Interviewer: The target is a DUF982 domain-containing protein from Ciceribacter: MEDHMNELHITWCKPVIIRLPSGLTRRFDGPYEAKDFLENEWPLRRGRHRDNASRQCEAALKRIGSAEIAREAFIAAAIEADCYDTGEIAAAA

The starting nanobody, numbered sequentially along its chain, is: QVQLVESGGGLVQPGGSLRLSCAASGFILSSFILSWVRQAPGEGFEWVSSILRSGITLDGDSAKGRFTTSRDDAKNTLYLQMSNLQPEDTGVYYCATGPIRRTLTLSGSWGQGTQVTVSS

Structure prediction before any mutation:
Amino acid sequence: MEDHMNELHITWCKPVIIRLPSGLTRRFDGPYEAKDFLENEWPLRRGRHRDNASRQCEAALKRIGSAEIAREAFIAAAIEADCYDTGEIAAAA
Amino acid sequence: QVQLVESGGGLVQPGGSLRLSCAASGFILSSFILSWVRQAPGEGFEWVSSILRSGITLDGDSAKGRFTTSRDDAKNTLYLQMSNLQPEDTGVYYCATGPIRRTLTLSGSWGQGTQVTVSS
């Protein structure tokens, strides 16, 4: 009962932004939404970093792993899939 | 003032090795995702690798199995150890802040580059 609600309350201090091939961005505030996306909507069918990110997000949701470690693993998966968006804008002269 | 300075390039024979360095001044590298990119003569930029703050590395197709990316946050320096170099690896190698991939955004700080030439 409360396990699902508790998993939804685990959040990252900084969100992770994904830019899909369509150009649409997705914002992930924590390991629950990230794991769901990795398992159900991820653009690569297989990937070492995708698999590790899913495991780390699950560990964080079970409170046996670090939420920050899961965030770094999710970023690695996003770079592997070429969909990580830093939100960084180059300074104009 | 903020700078990234690449070094360690040079002329090597096919099969040779080089270690590139990227030193930052005026800012601290430890909070950045860092990347190596390269540009062959007459070509666009090619993503070589990225390394996360945690030390996790991601390699582009050209780097897999041959290049190792590392960071030494205490020395404020990014490294690229290249082995089994081939003529196709010839180009100018740049370090940059940000997770630059093949569909590049030029949004981070970049160095001036270091020339790597692989020629028999």
């Amino acid at each position: 009962m409360e396990d699902h609600m508790n998993e939804l309350h685990i959040t990252w201090c900084k969100p992770v932004i994904i830019r899909l091939p369509s150009g649409l961005t997705r914002r992930f505030d924590g390991p629950y939404e990230a794991k769901d996306f990795l398992e159900n909507e991820w653009p690569l069918r297989r990937g070492r970093h995708r698999d590790n990110a899913s495991r780390q997000c699950e560990a964080a949701l079970k409170r046996i792993g670090s939420a920050e470690i899961a965030r770094e693993a999710f970023i690695a998966a996003a770079i592997e899939a070429d969909c990580y968006d830093t939100g960084e804008i180059a300074a104009a002269a | 003032q903020v700078q990234l300075v690449e070094s360690g390039g040079g002329l090597v024979q096919p099969g040779g090795s080089l270690r590139l360095s990227c030193a930052a001044s005026g800012f601290i590298l430890s909070s950045f995702i860092l990347s190596w990119v390269r540009q062959a003569p007459g070509e666009g930029f090619e993503w070589v690798s990225s390394i996360l703050r945690s030390g996790i590395t991601l390699d582009g197709d050209s780097a897999k199995g041959r290049f190792t990316t590392s960071r030494d946050d205490a020395k404020n320096t990014l490294y690229l150890q290249m082995s089994n170099l081939q003529p196709e690896d010839t180009g100018v190698y740049y370090c940059a802040t940000g997770p630059i991939r093949r569909t590049l955004t030029l949004s981070g700080s970049w160095g001036q580059g270091t020339q790597v030439t692989v020629s028999s």

Designer: Every structure and effect here is computed by a predictive model, not measured.

Interviewer: Do I33V, S54T and L106I together leave the target bound more firmly?

Designer: No, less firmly, by prediction. Binder Ile33 in CDR1 rests against target Tyr84, Ser54 in CDR2 hydrogen-bonds to target Glu72, and Leu106 has no stable contact. The variant cannot be placed reliably, so no single edit can be blamed.

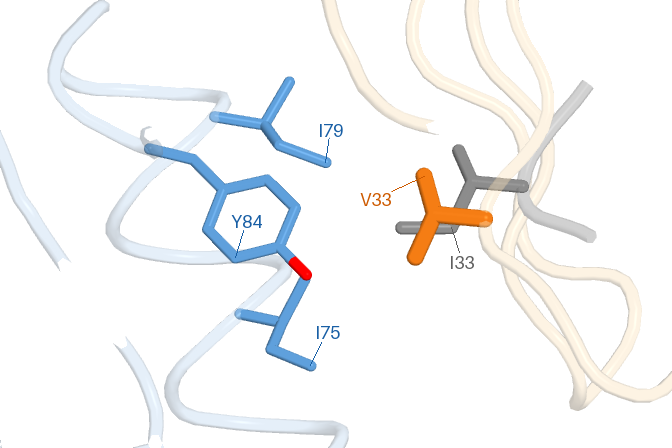
I33V near target Ile75, Ile79 and Tyr84, with the old side chain gray, the new one orange and target residues blue. Throughout, dashed lines are the polar contacts of just the one model drawn; the description keeps to bonds found in a majority of the models.

Interviewer: Tell me what S54L does to affinity.

Designer: It raises predicted affinity and becomes the incumbent. Serine's hydrogen bonds to Glu72, on a target helix, disappear, while leucine still lies against that residue, perhaps covering its hydrocarbon stem better. Binder Arg102 also gains a hydrogen bond to the backbone of target Asp82.

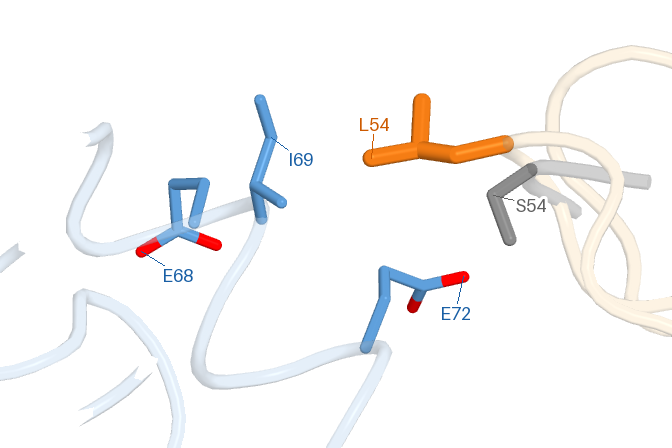
S54L beside target Glu68, Ile69 and Glu72.

Interviewer: Is the I33V, L54I, L58S variant stronger or weaker than the incumbent?

Designer: Much weaker in the model, with no dependable docking. Binder Leu58 in CDR2 nestles among target His49, Ala76, Ile79 and Glu80. Serine would probably leave that patch underfilled, but the contacts with target Tyr84 and Glu72 are edited too.

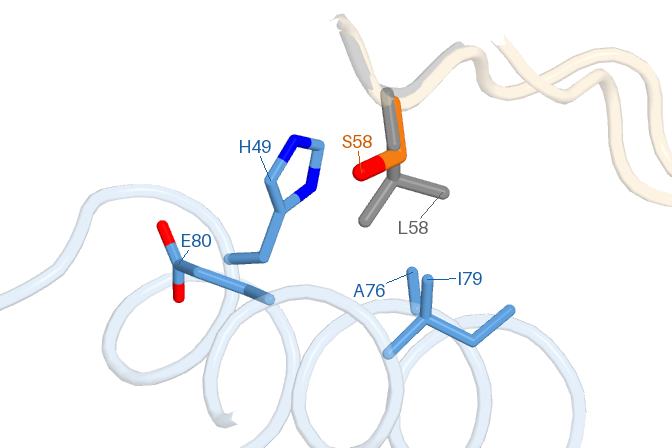
L58S overlaid on the earlier pose, near target His49, Ala76, Ile79 and Glu80.

Interviewer: What would you expect from L58R?

Designer: Expect far weaker binding. The model finds no convincing arrangement. Target Glu80 might look like a partner for arginine, but a long, charged side chain probably fits poorly where leucine meets target Ala76 and Ile79.

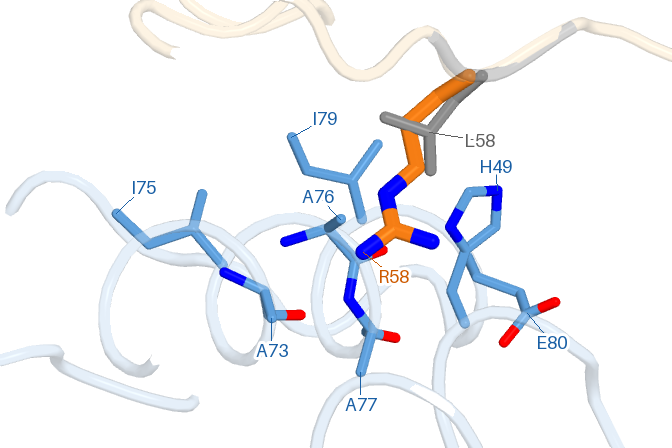
L58R overlaid on the earlier pose, near target His49, Ala76, Ile79 and Glu80.

Interviewer: Does R102G strengthen the hold?

Designer: No, predicted binding stays roughly where it was. Binder Arg102 in CDR3 leans on target Asp82 and hydrogen-bonds to its backbone, whereas glycine only grazes it. That interaction seems dispensable.

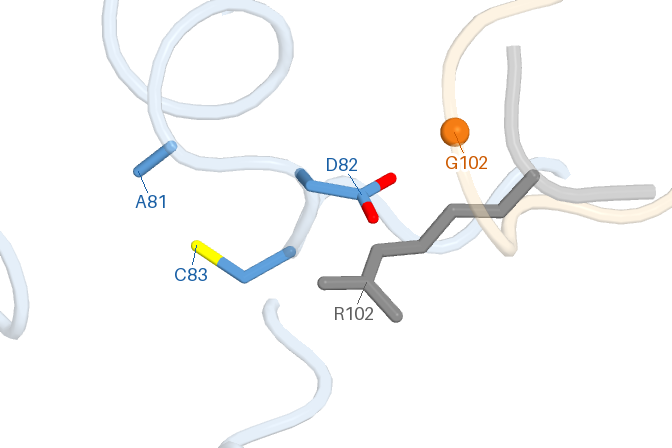
R102G near target Ala81, Asp82 and Cys83.

Interviewer: Report the expected outcome of L54Q.

Designer: Likely impaired. Glutamine keeps leucine's contact with target Glu72 and reaches Ile69, but the binder shifts. Since serine also trails leucine, I infer that this spot prefers a nonpolar side chain.

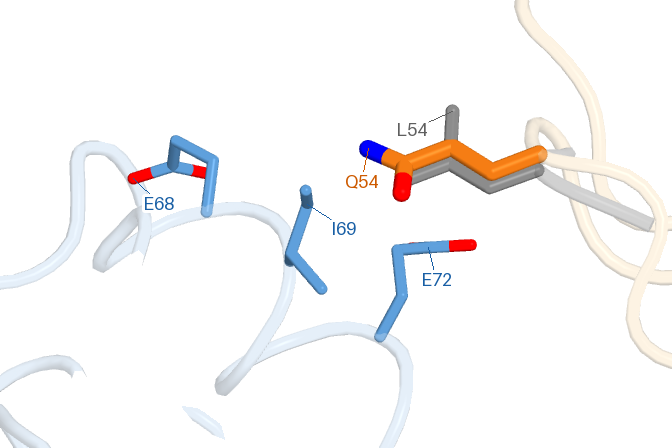
L54Q beside target Glu68, Ile69 and Glu72.

Interviewer: I'm curious whether R102I holds the target more firmly.

Designer: No, about as firmly, the model suggests. Isoleucine gives up arginine's contacts with target Asp82 and finds no lasting replacement. As with glycine, that costs little.

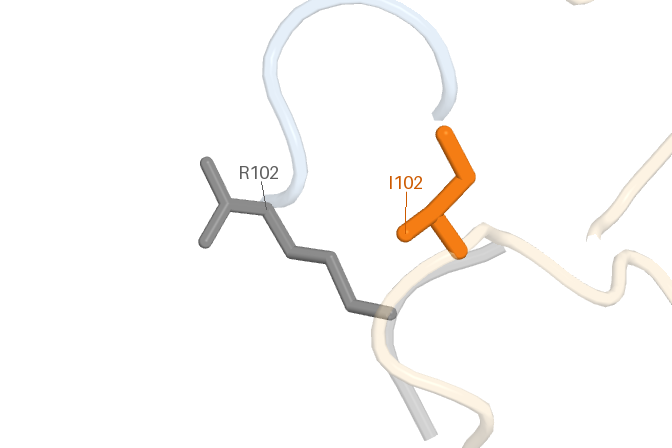
R102I with the old binder overlaid on the new pose and no target residue close enough to draw.

Interviewer: What do L54E, D59W and I100D do to affinity?

Designer: They lower it sharply in the prediction, leaving no trustworthy complex. Glutamate in place of binder Leu54 could repel target Glu72. Binder Asp59 and Ile100 have no regular contacts to lose, though their replacements may still contribute.

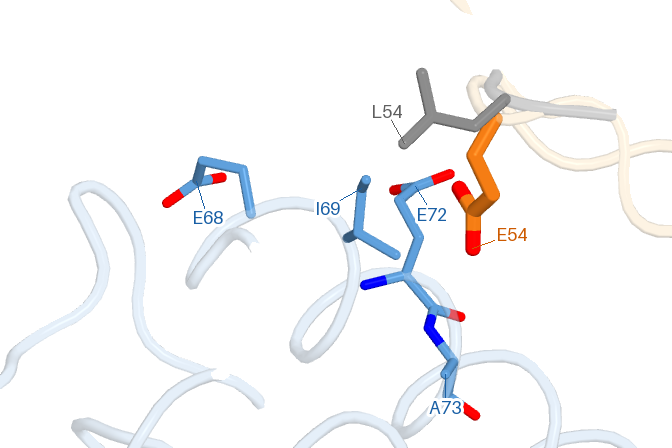
L54E overlaid on the earlier pose, near target Glu68, Ile69, Glu72 and Ala73.

Interviewer: Is L58Y a stronger or weaker binder?

Designer: Predicted to be far weaker, with its placement uncertain. Tyrosine's broad ring and hydroxyl may not fit leucine's seat among target His49, Ala76, Ile79 and Glu80. Together with arginine, it suggests little tolerance for larger, more polar residues.

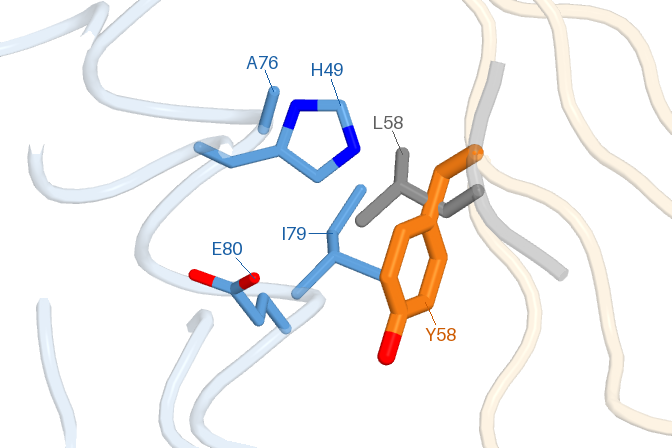
L58Y near target His49, Ala76, Ile79 and Glu80.

Interviewer: What would you expect from S107D?

Designer: Expect roughly unchanged binding. Neither the incumbent's serine nor aspartate engages the target consistently from this CDR3 position. The binder moves and its Arg102 loses the hydrogen bond to target Asp82, again at no evident cost.

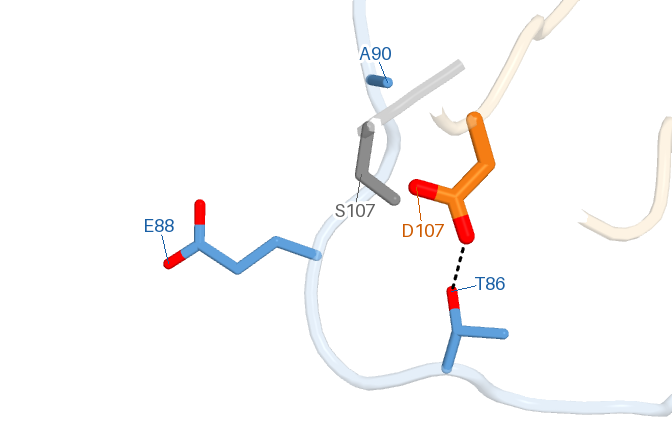
S107D near target Thr86, Glu88 and Ala90.

Interviewer: Does R53P strengthen the hold?

Designer: Yes, predicted binding strengthens greatly, making this the incumbent. Binder Arg53 in CDR2 hydrogen-bonds through its backbone to target Glu72, but sits near the like-charged target Arg71. Proline only brushes Glu72, while the backbones of binder Gly55 and Ile56 now hydrogen-bond to it. Relieving repulsion and shaping the loop plausibly outweigh what is lost, including binder Ile56's contact with target Ala76 and Arg102's hydrogen bond.

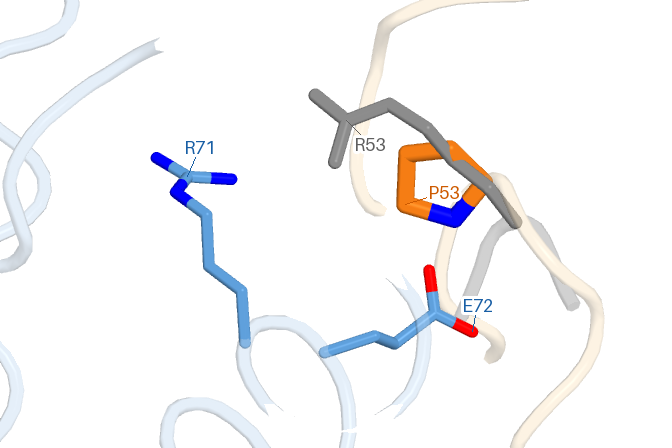
R53P beside target Arg71 and Glu72.

Interviewer: Report the expected outcome of R101K, T103D and L106G.

Designer: Likely improved, and all three enter the incumbent. In CDR3, binder Arg101 hydrogen-bonds to the backbone of target Ile79 and Glu80. Lysine trades those bonds for a salt bridge with target Asp82 and stays against Ile79. Binder positions 103 and 106 make no persistent contact before or after. The bridge is a plausible cause, but this step doesn't isolate it.

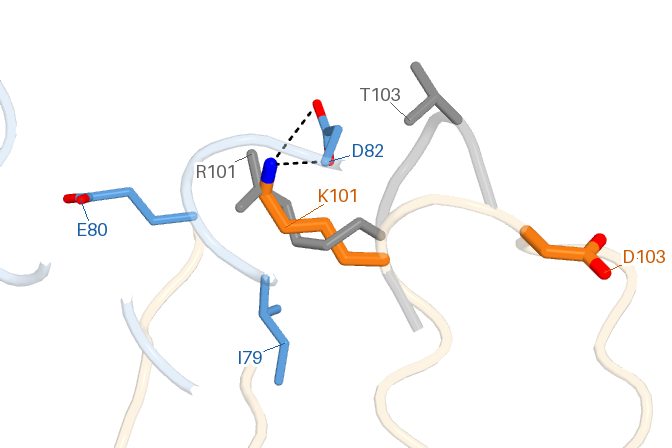
R101K and T103D, with target Ile79, Glu80 and Asp82.

Interviewer: Does T57V leave the target bound more firmly?

Designer: No, about as firmly in the model. Binder Thr57 in CDR2 hydrogen-bonds through its backbone to target His49, which the similarly shaped valine hardly reaches. Neither that bond nor threonine's hydroxyl seems essential.

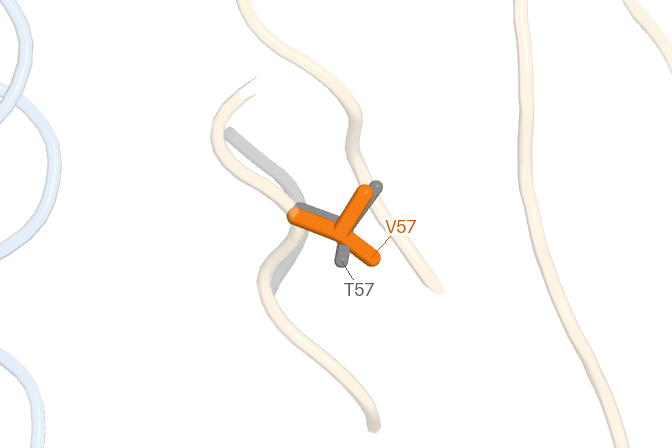
T57V, with no target residue close enough to draw.

Interviewer: Tell me what I28T, P99L and S107L do to affinity.

Designer: They lower predicted affinity. Binder Pro99 in CDR3 sits against target Ile79, Tyr84 and Thr86, and leucine loses that seat. Binder positions 28 and 107 remain unengaged. Binder Leu58 loses target Glu80, and the salt bridge to target Asp82 passes from Lys101 to Arg102. Proline may help organize the loop, though three edits blur the cause.

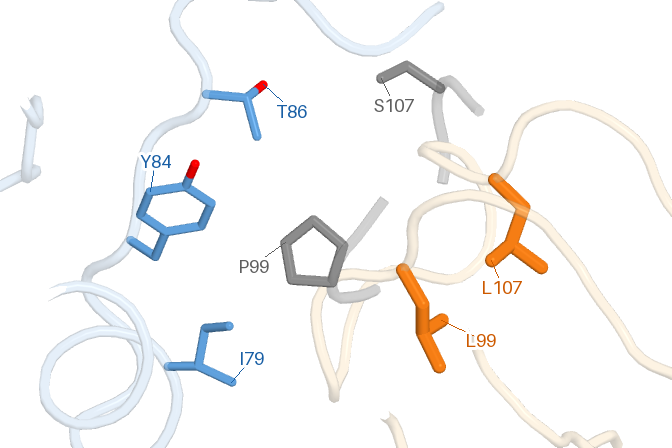
P99L and S107L, with target Ile79, Tyr84 and Thr86.

Interviewer: Is the L34M, P99L, S107I variant stronger or weaker?

Designer: Neither, it is predicted about on par. Leu99 only skims target Ile79 and Tyr84, and binder positions 34 and 107 stay unengaged. Binder Lys101 swaps its salt bridge and Ile79 contact for a hydrogen bond to target Asp82's backbone, and Leu58 loses Glu80. New contacts, binder Leu54 with target Glu68 and binder Ile100 with target Tyr84, may compensate. So proline can be replaced in some settings.

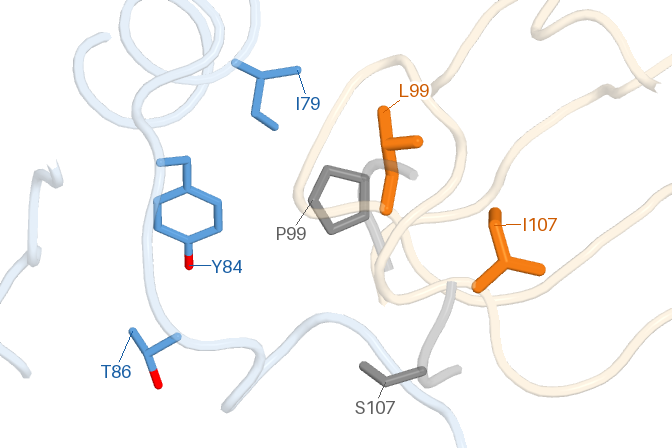
P99L and S107I, with target Ile79, Tyr84 and Thr86.

Interviewer: What would you expect from I28T alone?

Designer: Expect about the same binding. Neither side chain at this CDR1 position stays in touch with the target, so this edit alone is unlikely to explain the earlier drop with P99L and S107L.

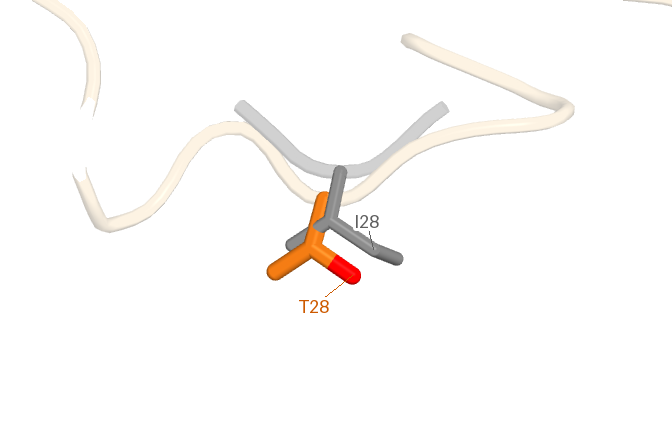
I28T, with no target residue close enough to draw.

Interviewer: Do L58F, P99L and K101R strengthen the hold?

Designer: No, modelled binding gets much weaker. Phe58 keeps target His49, Ala76 and Ile79 but loses Glu80. Leu99 keeps only Ile79, and Arg101 trades the salt bridge for a hydrogen bond to Ile79's backbone. Binder Ile56 regains target Ala76, but Thr57 and Arg102 lose their contacts. After L58Y, I suspect the ring, though it isn't isolated.

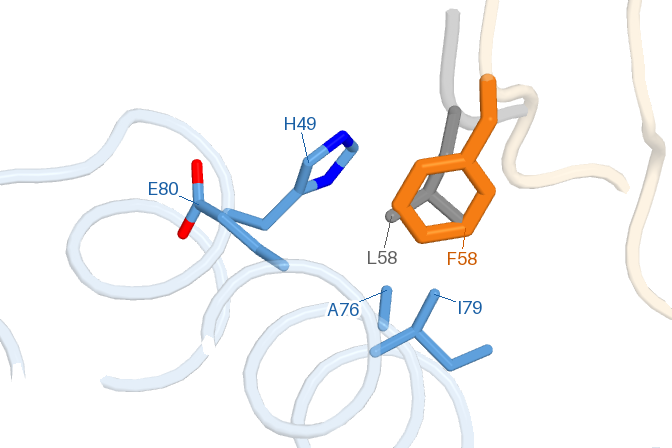
L58F near target His49, Ala76, Ile79 and Glu80.

Interviewer: Report the expected outcome of L52D.

Designer: Likely severely impaired, with no credible binding position. Binder Leu52 in CDR2 covers target Glu72, Ile75 and Ala76. Aspartate probably forfeits that hydrophobic contact and brings negative charge beside Glu72.

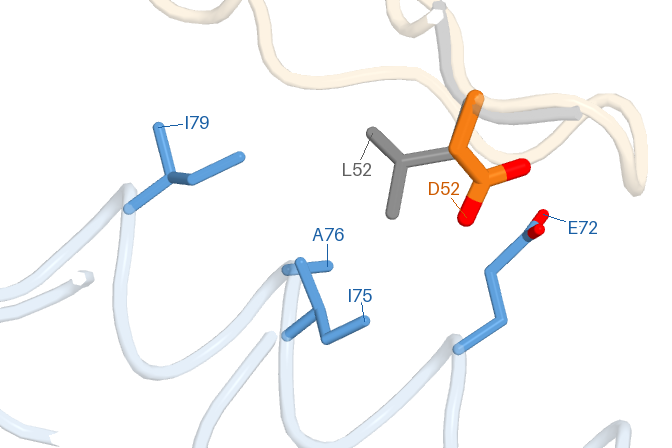
L52D overlaid on the earlier pose, near target Glu72, Ile75, Ala76 and Ile79.

Interviewer: Which design comes out best?

Designer: The incumbent carrying R53P, S54L, R101K, T103D and L106G, predicted to bind far better than the start: QVQLVESGGGLVQPGGSLRLSCAASGFILSSFILSWVRQAPGEGFEWVSSILPLGITLDGDSAKGRFTTSRDDAKNTLYLQMSNLQPEDTGVYYCATGPIKRDLTGSGSWGQGTQVTVSS

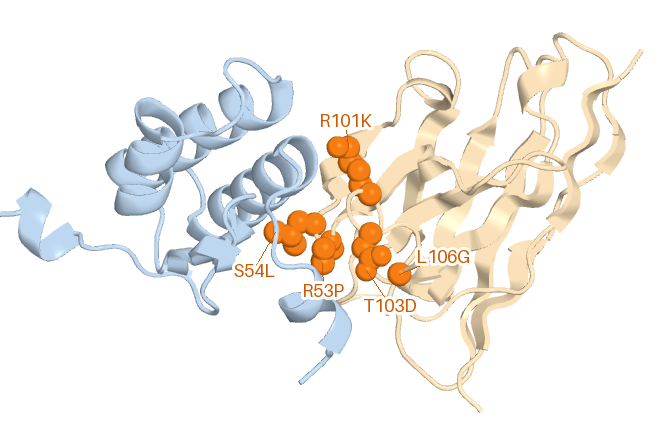
The whole final complex, target pale blue and binder pale orange, with side chains that differ from the start as orange spheres.

Interviewer: What does this target want from a binder?

Designer: The predictions favor a CDR2 fitted to the target helix bearing Glu72, Ile75, Ala76 and Ile79. They prefer leucine at binder positions 52, 54 and 58, and proline at 53, with the backbone of residues 54 to 56 hydrogen-bonding to target Glu72.

More tentatively, they favor binder Ile33 and Pro99 against target Tyr84, and Lys101 paired with target Asp82. Binder positions 28, 57, 102 and 107 tolerate the single edits tried.

Avoid aspartate at binder position 52, arginine at 53 beside target Arg71, polar side chains at 54, and bulky or charged replacements at 58.